Mutating a minibinder against a MIP18 family-like protein

The target is a MIP18 family-like domain-containing protein from Sulfolobaceae, or possibly one domain of it: MGEDLDLIEALSHVIEPESGVPAVKLGLLRIERSEKLRIIYTPPSPFVPPILVIKVAMDIARRIQGAEVIVERYFLGKEINERIKRLGNNGSI

The starting design is a 67-residue minibinder: GPSPYRRFLRRNPDFAPDSESVLKVLFIDEDDDPYYDPELVDELSDQDREYVEMGLEFYERYRRRNQ

The predicted pose of the binder on its target:
């Protein structure tokens, strides 16, 4: 109960850049708790410029430690997900 | 009013971005926001370059409004 409220509070700071409104309020984020915590981001349109989509995904990753961030229903989602995963696995600079 | 992205699509009804070309110019740094390499952006097709630049302009405008 308190952990879910803390998670939602942290996610409330993630702003959708086109509207300036929290992504949670727009219904763009989904929380999945299976083997690990996943935060699923669905951009408001499948062709939103990728710099905006990555901005949101990175904001989630920075705020929710240990969560896997997945972009869904987006034409560049697979490539973005791989790039974000590599950043999280980076052992060298 | 309509977003810059929707306006771009209206001006470019046949828009079909080459995902590899757009992704080649986009960089992600652990410590910073994502960014484009301006020299590589200059090498894009006119349509892909307009798409990339429109996204950047919208992103910068958004950052200023939400400070």
């Amino acid at each position: 109960m308190g952990e879910d409220l803390d998670l939602i509070e942290a996610l409330s700071h993630v702003i959708e850049p086109e509207s300036g409104v929290p992504a949670v309020k727009l219904g763009l984020l989904r929380i999945e708790r299976s083997e690990k915590l996943r935060i699923i981001y669905t951009p408001p349109s499948p062709f939103v410029p990728p710099i905006l989509v990555i901005k949101v995904a990175m904001d989630i990753a920075r705020r929710i430690q240990g969560a896997e961030v997945i972009v869904e229903r987006y034409f560049l989602g697979k490539e973005i997900n791989e790039r974000i995963k590599r950043l999280g696995n980076n052992g060298s600079i | 009013g309509p977003s810059p992205y929707r306006r771009f699509l209206r001006r470019n009804p046949d828009f079909a971005p080459d995902s590899e070309s757009v992704l080649k110019v986009l960089f992600i740094d652990e410590d910073d926001d994502p960014y484009y390499d301006p020299e590589l952006v200059d090498e894009l097709s006119d349509q892909d370059r307009e798409y990339v630049e429109m996204g950047l302009e919208f992103y910068e405008r958004y950052r200023r409004r939400n400070q």

The site centres on a hydrophobic stretch of the target, F47 to L52, together with I54. Around it lie a target loop carrying P17 and E18, another carrying F75 and L76, and the basic helical residues K55, R62 and R83. Structures and binding outcomes alike are computed, not measured. Each round compares a mutant with the parent, the best design so far.

Round 1 tests D32T in the binder's second strand, and the mutation is predicted to be neutral. Both residues hydrogen-bond to target R62 through the backbone, an interaction that needs no particular side chain. The parent is unchanged.

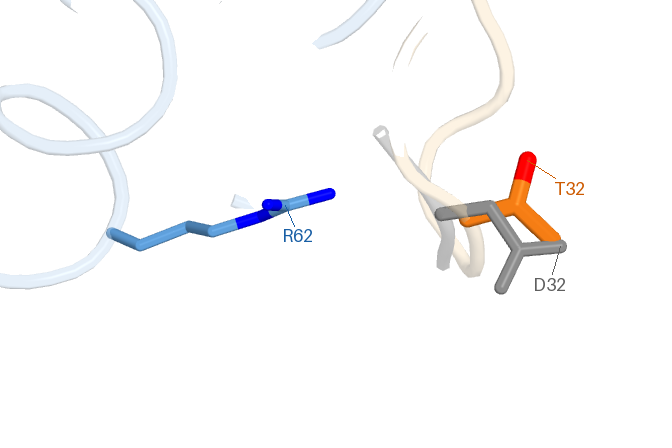
D32T beside target R62, with the old side chain in gray, the new one in orange and the target in blue. Only one of the repeated predictions is pictured each time, with dashes for its possible hydrogen bonds; the description keeps to bonds found in a majority of the models.

Y62W, in the binder's fourth helix, is predicted to be tolerated, without advantage. Tyrosine lies against target I15, P17 and G20, whereas tryptophan touches P17 and K55. The larger ring seems to trade one patch for a comparable one, and Y62 stays.

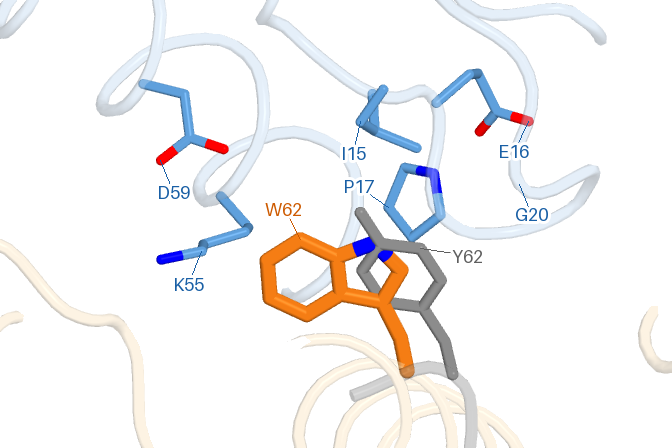
Y62W with target I15, P17, G20 and K55.

Y36S, in the second strand, gives a poorer predicted binder. The tyrosine rests on target I51, and with serine the complex cannot be placed with confidence. A short polar side chain probably leaves this hydrophobic residue uncovered.

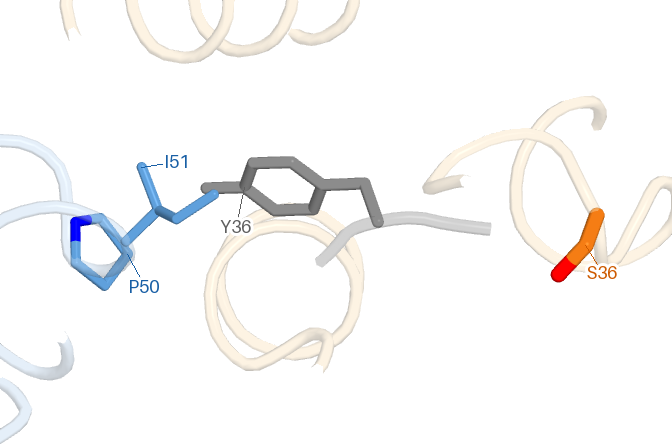
Y36S, overlaid on the parent's pose, with target P50 and I51.

With G55M, in the fourth helix, predicted binding is far weaker. The glycine only grazes target P49, I51 and L52, and the mutant has no reliable binding pose. The helix may approach the target too closely here to leave room for methionine.

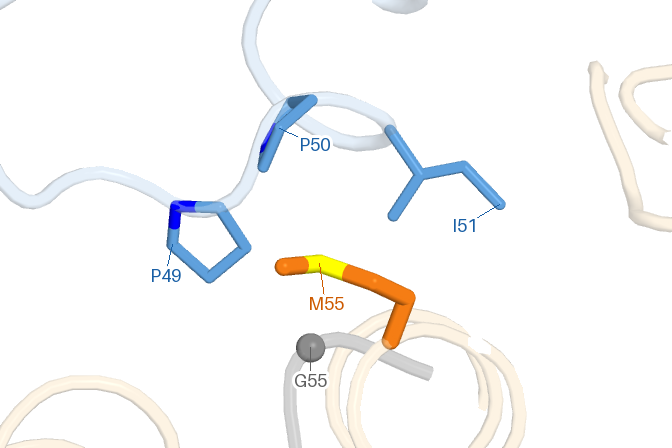
G55M with target P49, P50 and I51.

Round 5 returns to the second strand with Y36N, which is predicted to be severely damaging. Again the binder's placement becomes uncertain. Serine and asparagine are both polar and lack a ring, which suggests that what tyrosine offers target I51 is its broad nonpolar face.

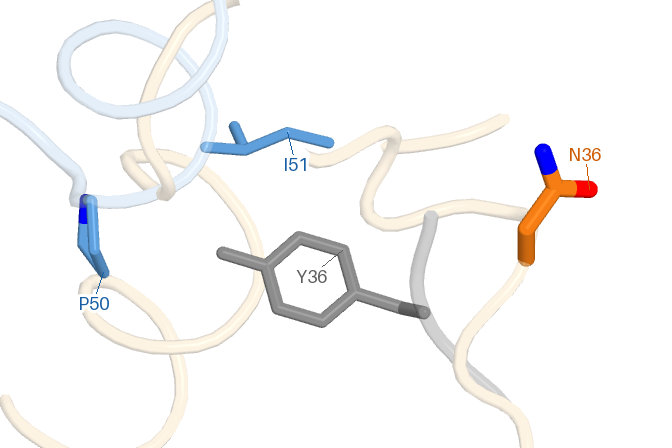
Y36N, overlaid on the parent's pose, with target P50 and I51.

G55F is predicted to bind far worse. Like methionine, phenylalanine yields no trustworthy pose. Both are hydrophobic, as is the target surface opposite, so bulk is the likely problem: a residue with little contact can still matter because it is small.

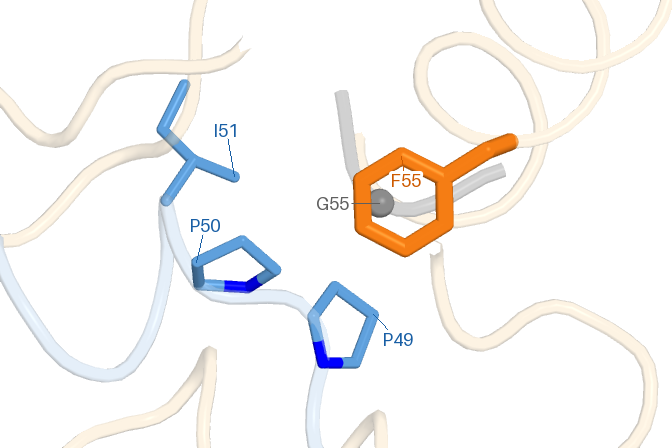
G55F, overlaid on the parent's pose, with target P49, P50 and I51.

One helical turn further on, Y59T is predicted to be deleterious. The tyrosine spans target I51, L52 and K55, and an aromatic ring suits both branched hydrocarbons and the aliphatic stem of lysine. Threonine is probably too short to do the same, though its pose is too uncertain to inspect.

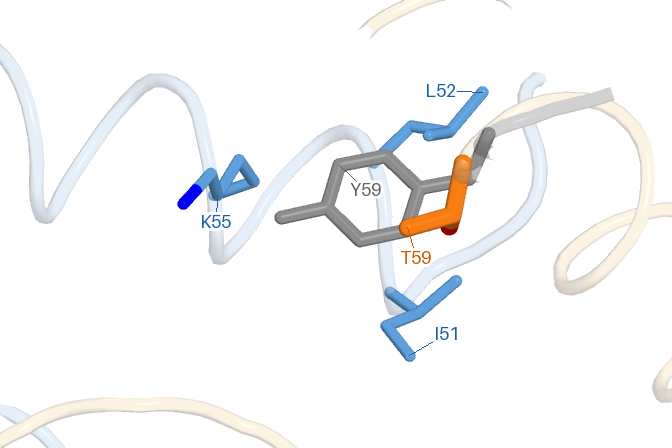
Y59T with target I51, L52 and K55.

Round 8 puts D32G into the starting design, and the mutant is predicted to bind better. The backbone hydrogen bond to target R62 survives, and the backbone of binder D31 now bonds to that arginine too. Elsewhere, binder P17 meets target F47. Glycine may let the strand settle more comfortably than aspartate or threonine does, but the same new contacts accompany the neutral Y62W, so they cannot be the whole explanation. The D32G mutant becomes the parent.

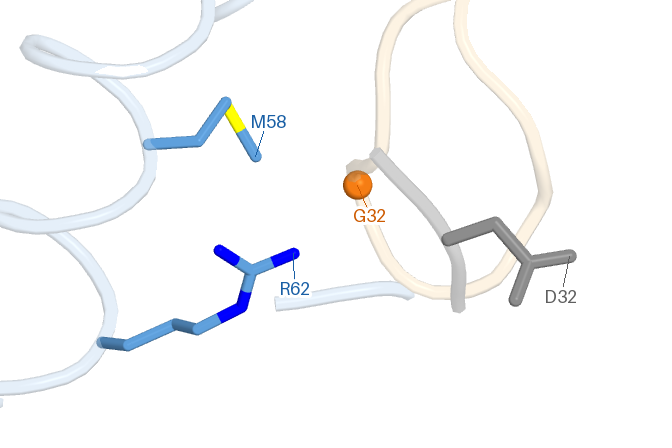
D32G with target M58 and R62, the old binder overlaid on the new pose.

F27K, in the first strand, leaves predicted binding about the same. Either side chain merely brushes target R83, so even this large chemical change appears to fall outside the working interface. F27 is retained.

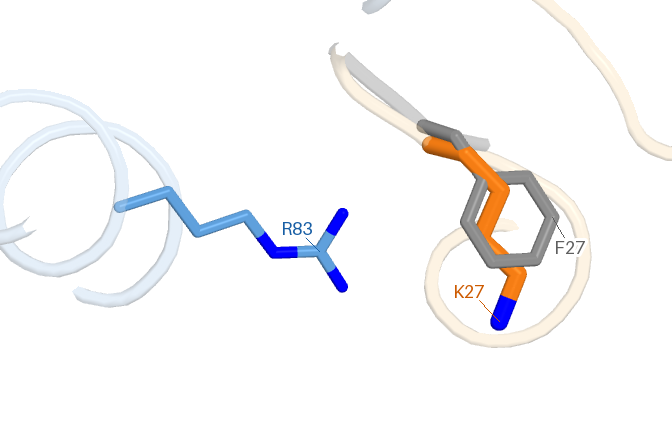
F27K beside target R83.

Y51V, in the fourth helix, is predicted to be damaging. Tyrosine hydrogen-bonds to the backbone of target F47 and V48 while lying against P49 and P50. Valine has no hydroxyl and scarcely reaches those prolines. Binder P17 also loses target F47 and F75, and binder V22 loses target P50, suggesting that the tyrosine helps seat the surrounding interface.

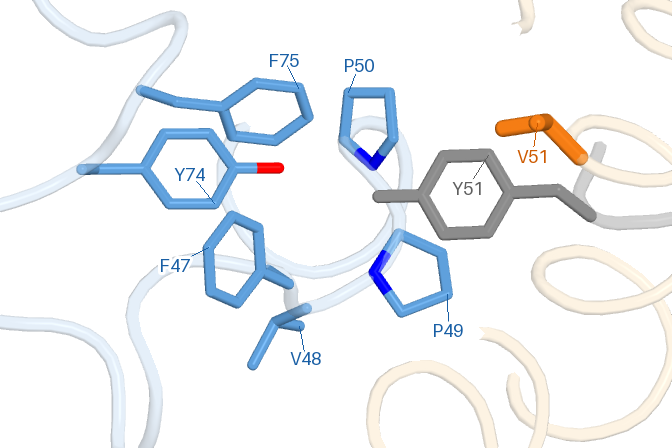
Y51V with target F47 to P50, Y74 and F75.

In the same helix, F58Y is predicted to be neutral. The ring stays against target E18 and L52, and the added hydroxyl bonds to the backbone of E18. That bond may only repay the cost of taking the hydroxyl out of water. The mutation is not carried forward.

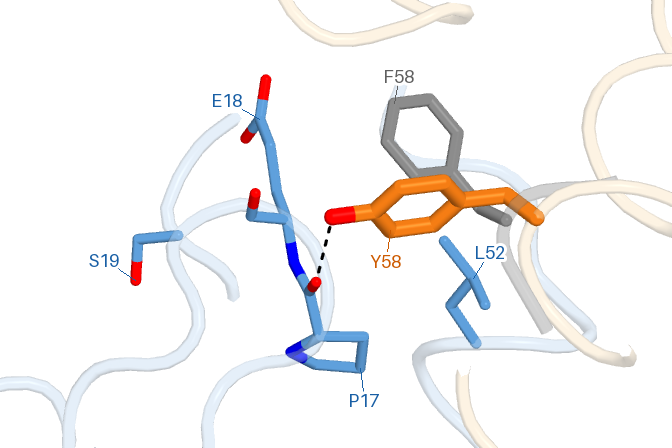
F58Y with target P17, E18, S19 and L52.

Round 12 tries L26E in the first strand, and predicted binding is weaker. Leucine nestles among target P50, I51 and I54, with its backbone bonded to target R83. The mutant binder sits differently, and its glutamate only skims target P49 to I51. Burying a charge on this nonpolar patch is probably too costly.

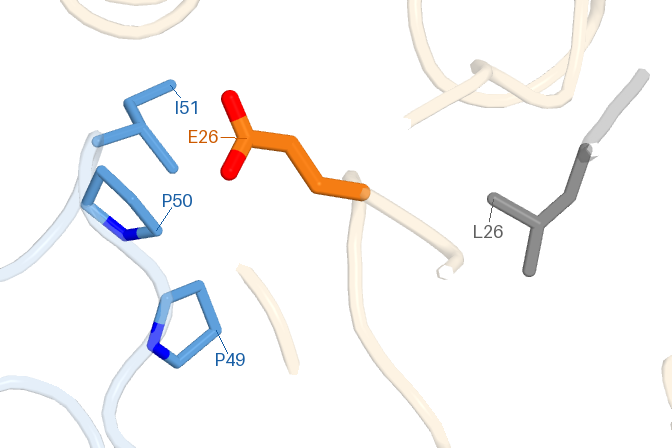
L26E with target P49, P50 and I51, the old binder overlaid on the new pose.

M54S, in the fourth helix, is predicted to be beneficial. Methionine touches target P49, whereas serine makes no consistent contact. Around it the interface adjusts: binder R6 forms a salt bridge with target E18, and binder A16 reaches target F47, while binder L26, P34 and Y62 lose target I51, K55 and I15, respectively. Removing bulk may allow a better overall fit. The parent is now D32G+M54S.

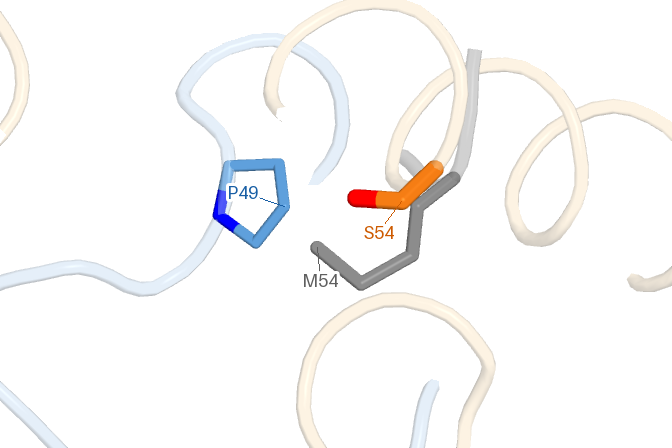
M54S beside target P49.

G32M, back in the second strand, makes a poorer predicted binder. In this parent the glycine makes only glancing contact, while methionine lies against target M58, A61 and R62 and bonds to R62 through its backbone. Some other packing is gained, but binder A16 and P17 lose target F47, and binder I28 loses target R83. Filling this edge may pull the binder away from more useful contacts.

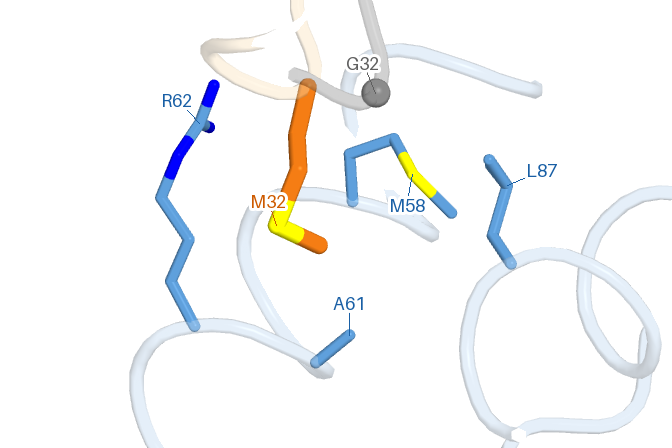
G32M with target M58, A61, R62 and L87.

Round 15 introduces F58Q in the fourth helix, which is predicted to be advantageous. Glutamine preserves the packing that phenylalanine has with target P17, E18 and L52, and adds a hydrogen bond to the backbone of target P17. Binder Y62 also regains target I15, although binder Y59 loses target L52 and binder L23 loses its backbone bond to target R83. A flexible amide may fit this loop better than the rigid tyrosine of round 11, but the two are tested in different parents. The parent becomes D32G+M54S+F58Q.

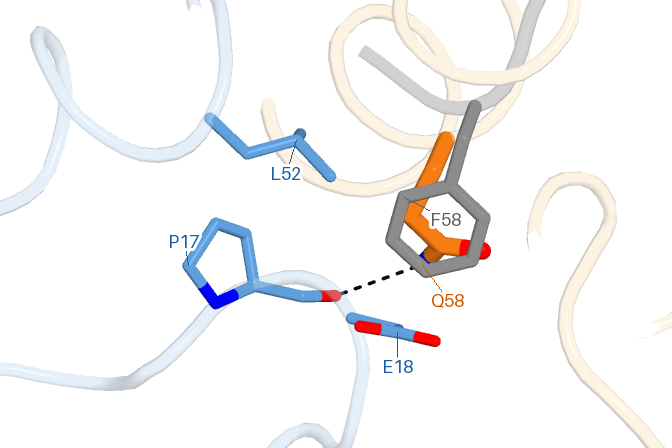
F58Q with target P17, E18 and L52.

A16E, in a binder loop, is predicted to be tolerated but no better, and is not kept. Both residues touch target F47. Presumably the glutamate can leave its charge in solvent at this position.

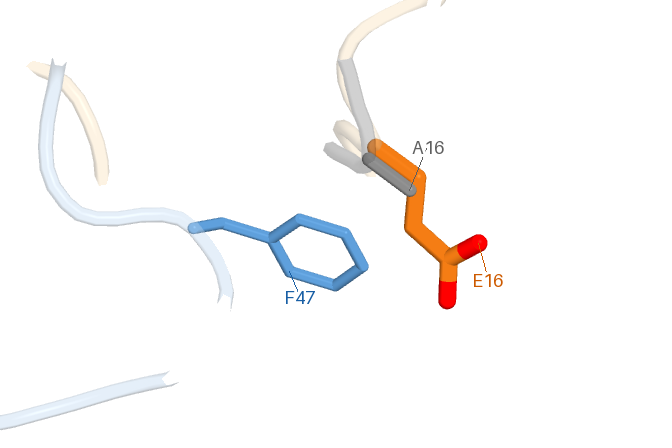
A16E beside target F47.

With L23Y, in the second helix, predicted binding is essentially unchanged. Tyrosine keeps leucine's contacts with target L76 and E79, and adds packing and hydrogen bonds with target R83. The contacts do not explain why this brings no gain, and L23 stays.

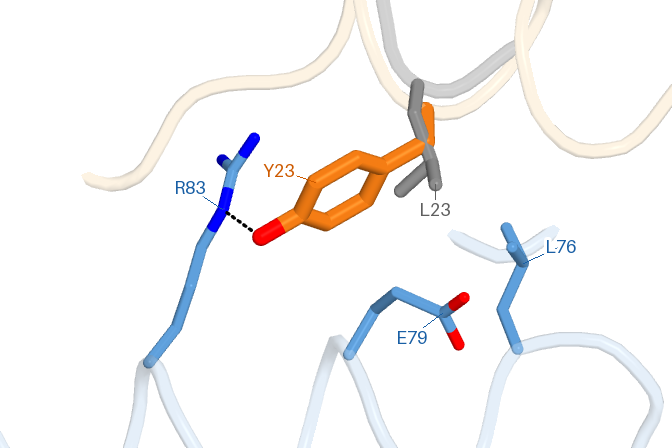
L23Y with target L76, E79 and R83.

S3G, in the binder's N-terminal loop, is predicted to be neutral. Serine touches and hydrogen-bonds to target E18, while glycine has no lasting contact. Binder Q58 gains a bond to the backbone of target E18, which may compensate. The parent stands.

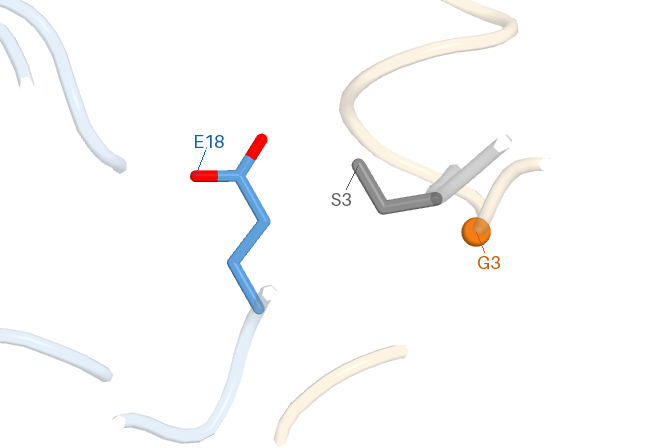
S3G beside target E18.

The best design overall is D32G+M54S+F58Q, which has a confidently modelled interface and is predicted to bind far better than the start: GPSPYRRFLRRNPDFAPDSESVLKVLFIDEDGDPYYDPELVDELSDQDREYVESGLEQYERYRRRNQ

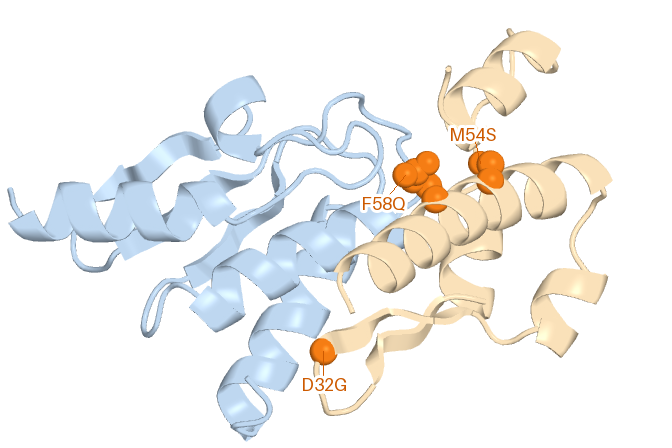
The final complex, with the target in pale blue, the binder in pale orange and the side chains that differ from the start as orange spheres.

The predictions favor a binder that covers the target's hydrophobic stretch with well-placed aromatic and aliphatic side chains. Binder Y51 supplies a ring for target P49 and P50 and a hydroxyl for the adjacent backbone. Binder Y36 and Y59 supply rings for target I51, and binder L26 supplies a nonpolar side chain for target P50 and I54. Small residues are favored at binder positions 32, 54 and 55, and glutamine at 58, where it can bond to the backbone of target P17. Binder positions 3, 16, 23, 27 and 62 tolerate the substitutions tried.

The predictions argue against shrinking binder Y36, Y51 or Y59, placing an acidic residue at 26, and adding bulk at 32 or 55. Extra contacts at the rim do not by themselves strengthen predicted binding, which seems to depend more on how well the binder sits over the hydrophobic centre.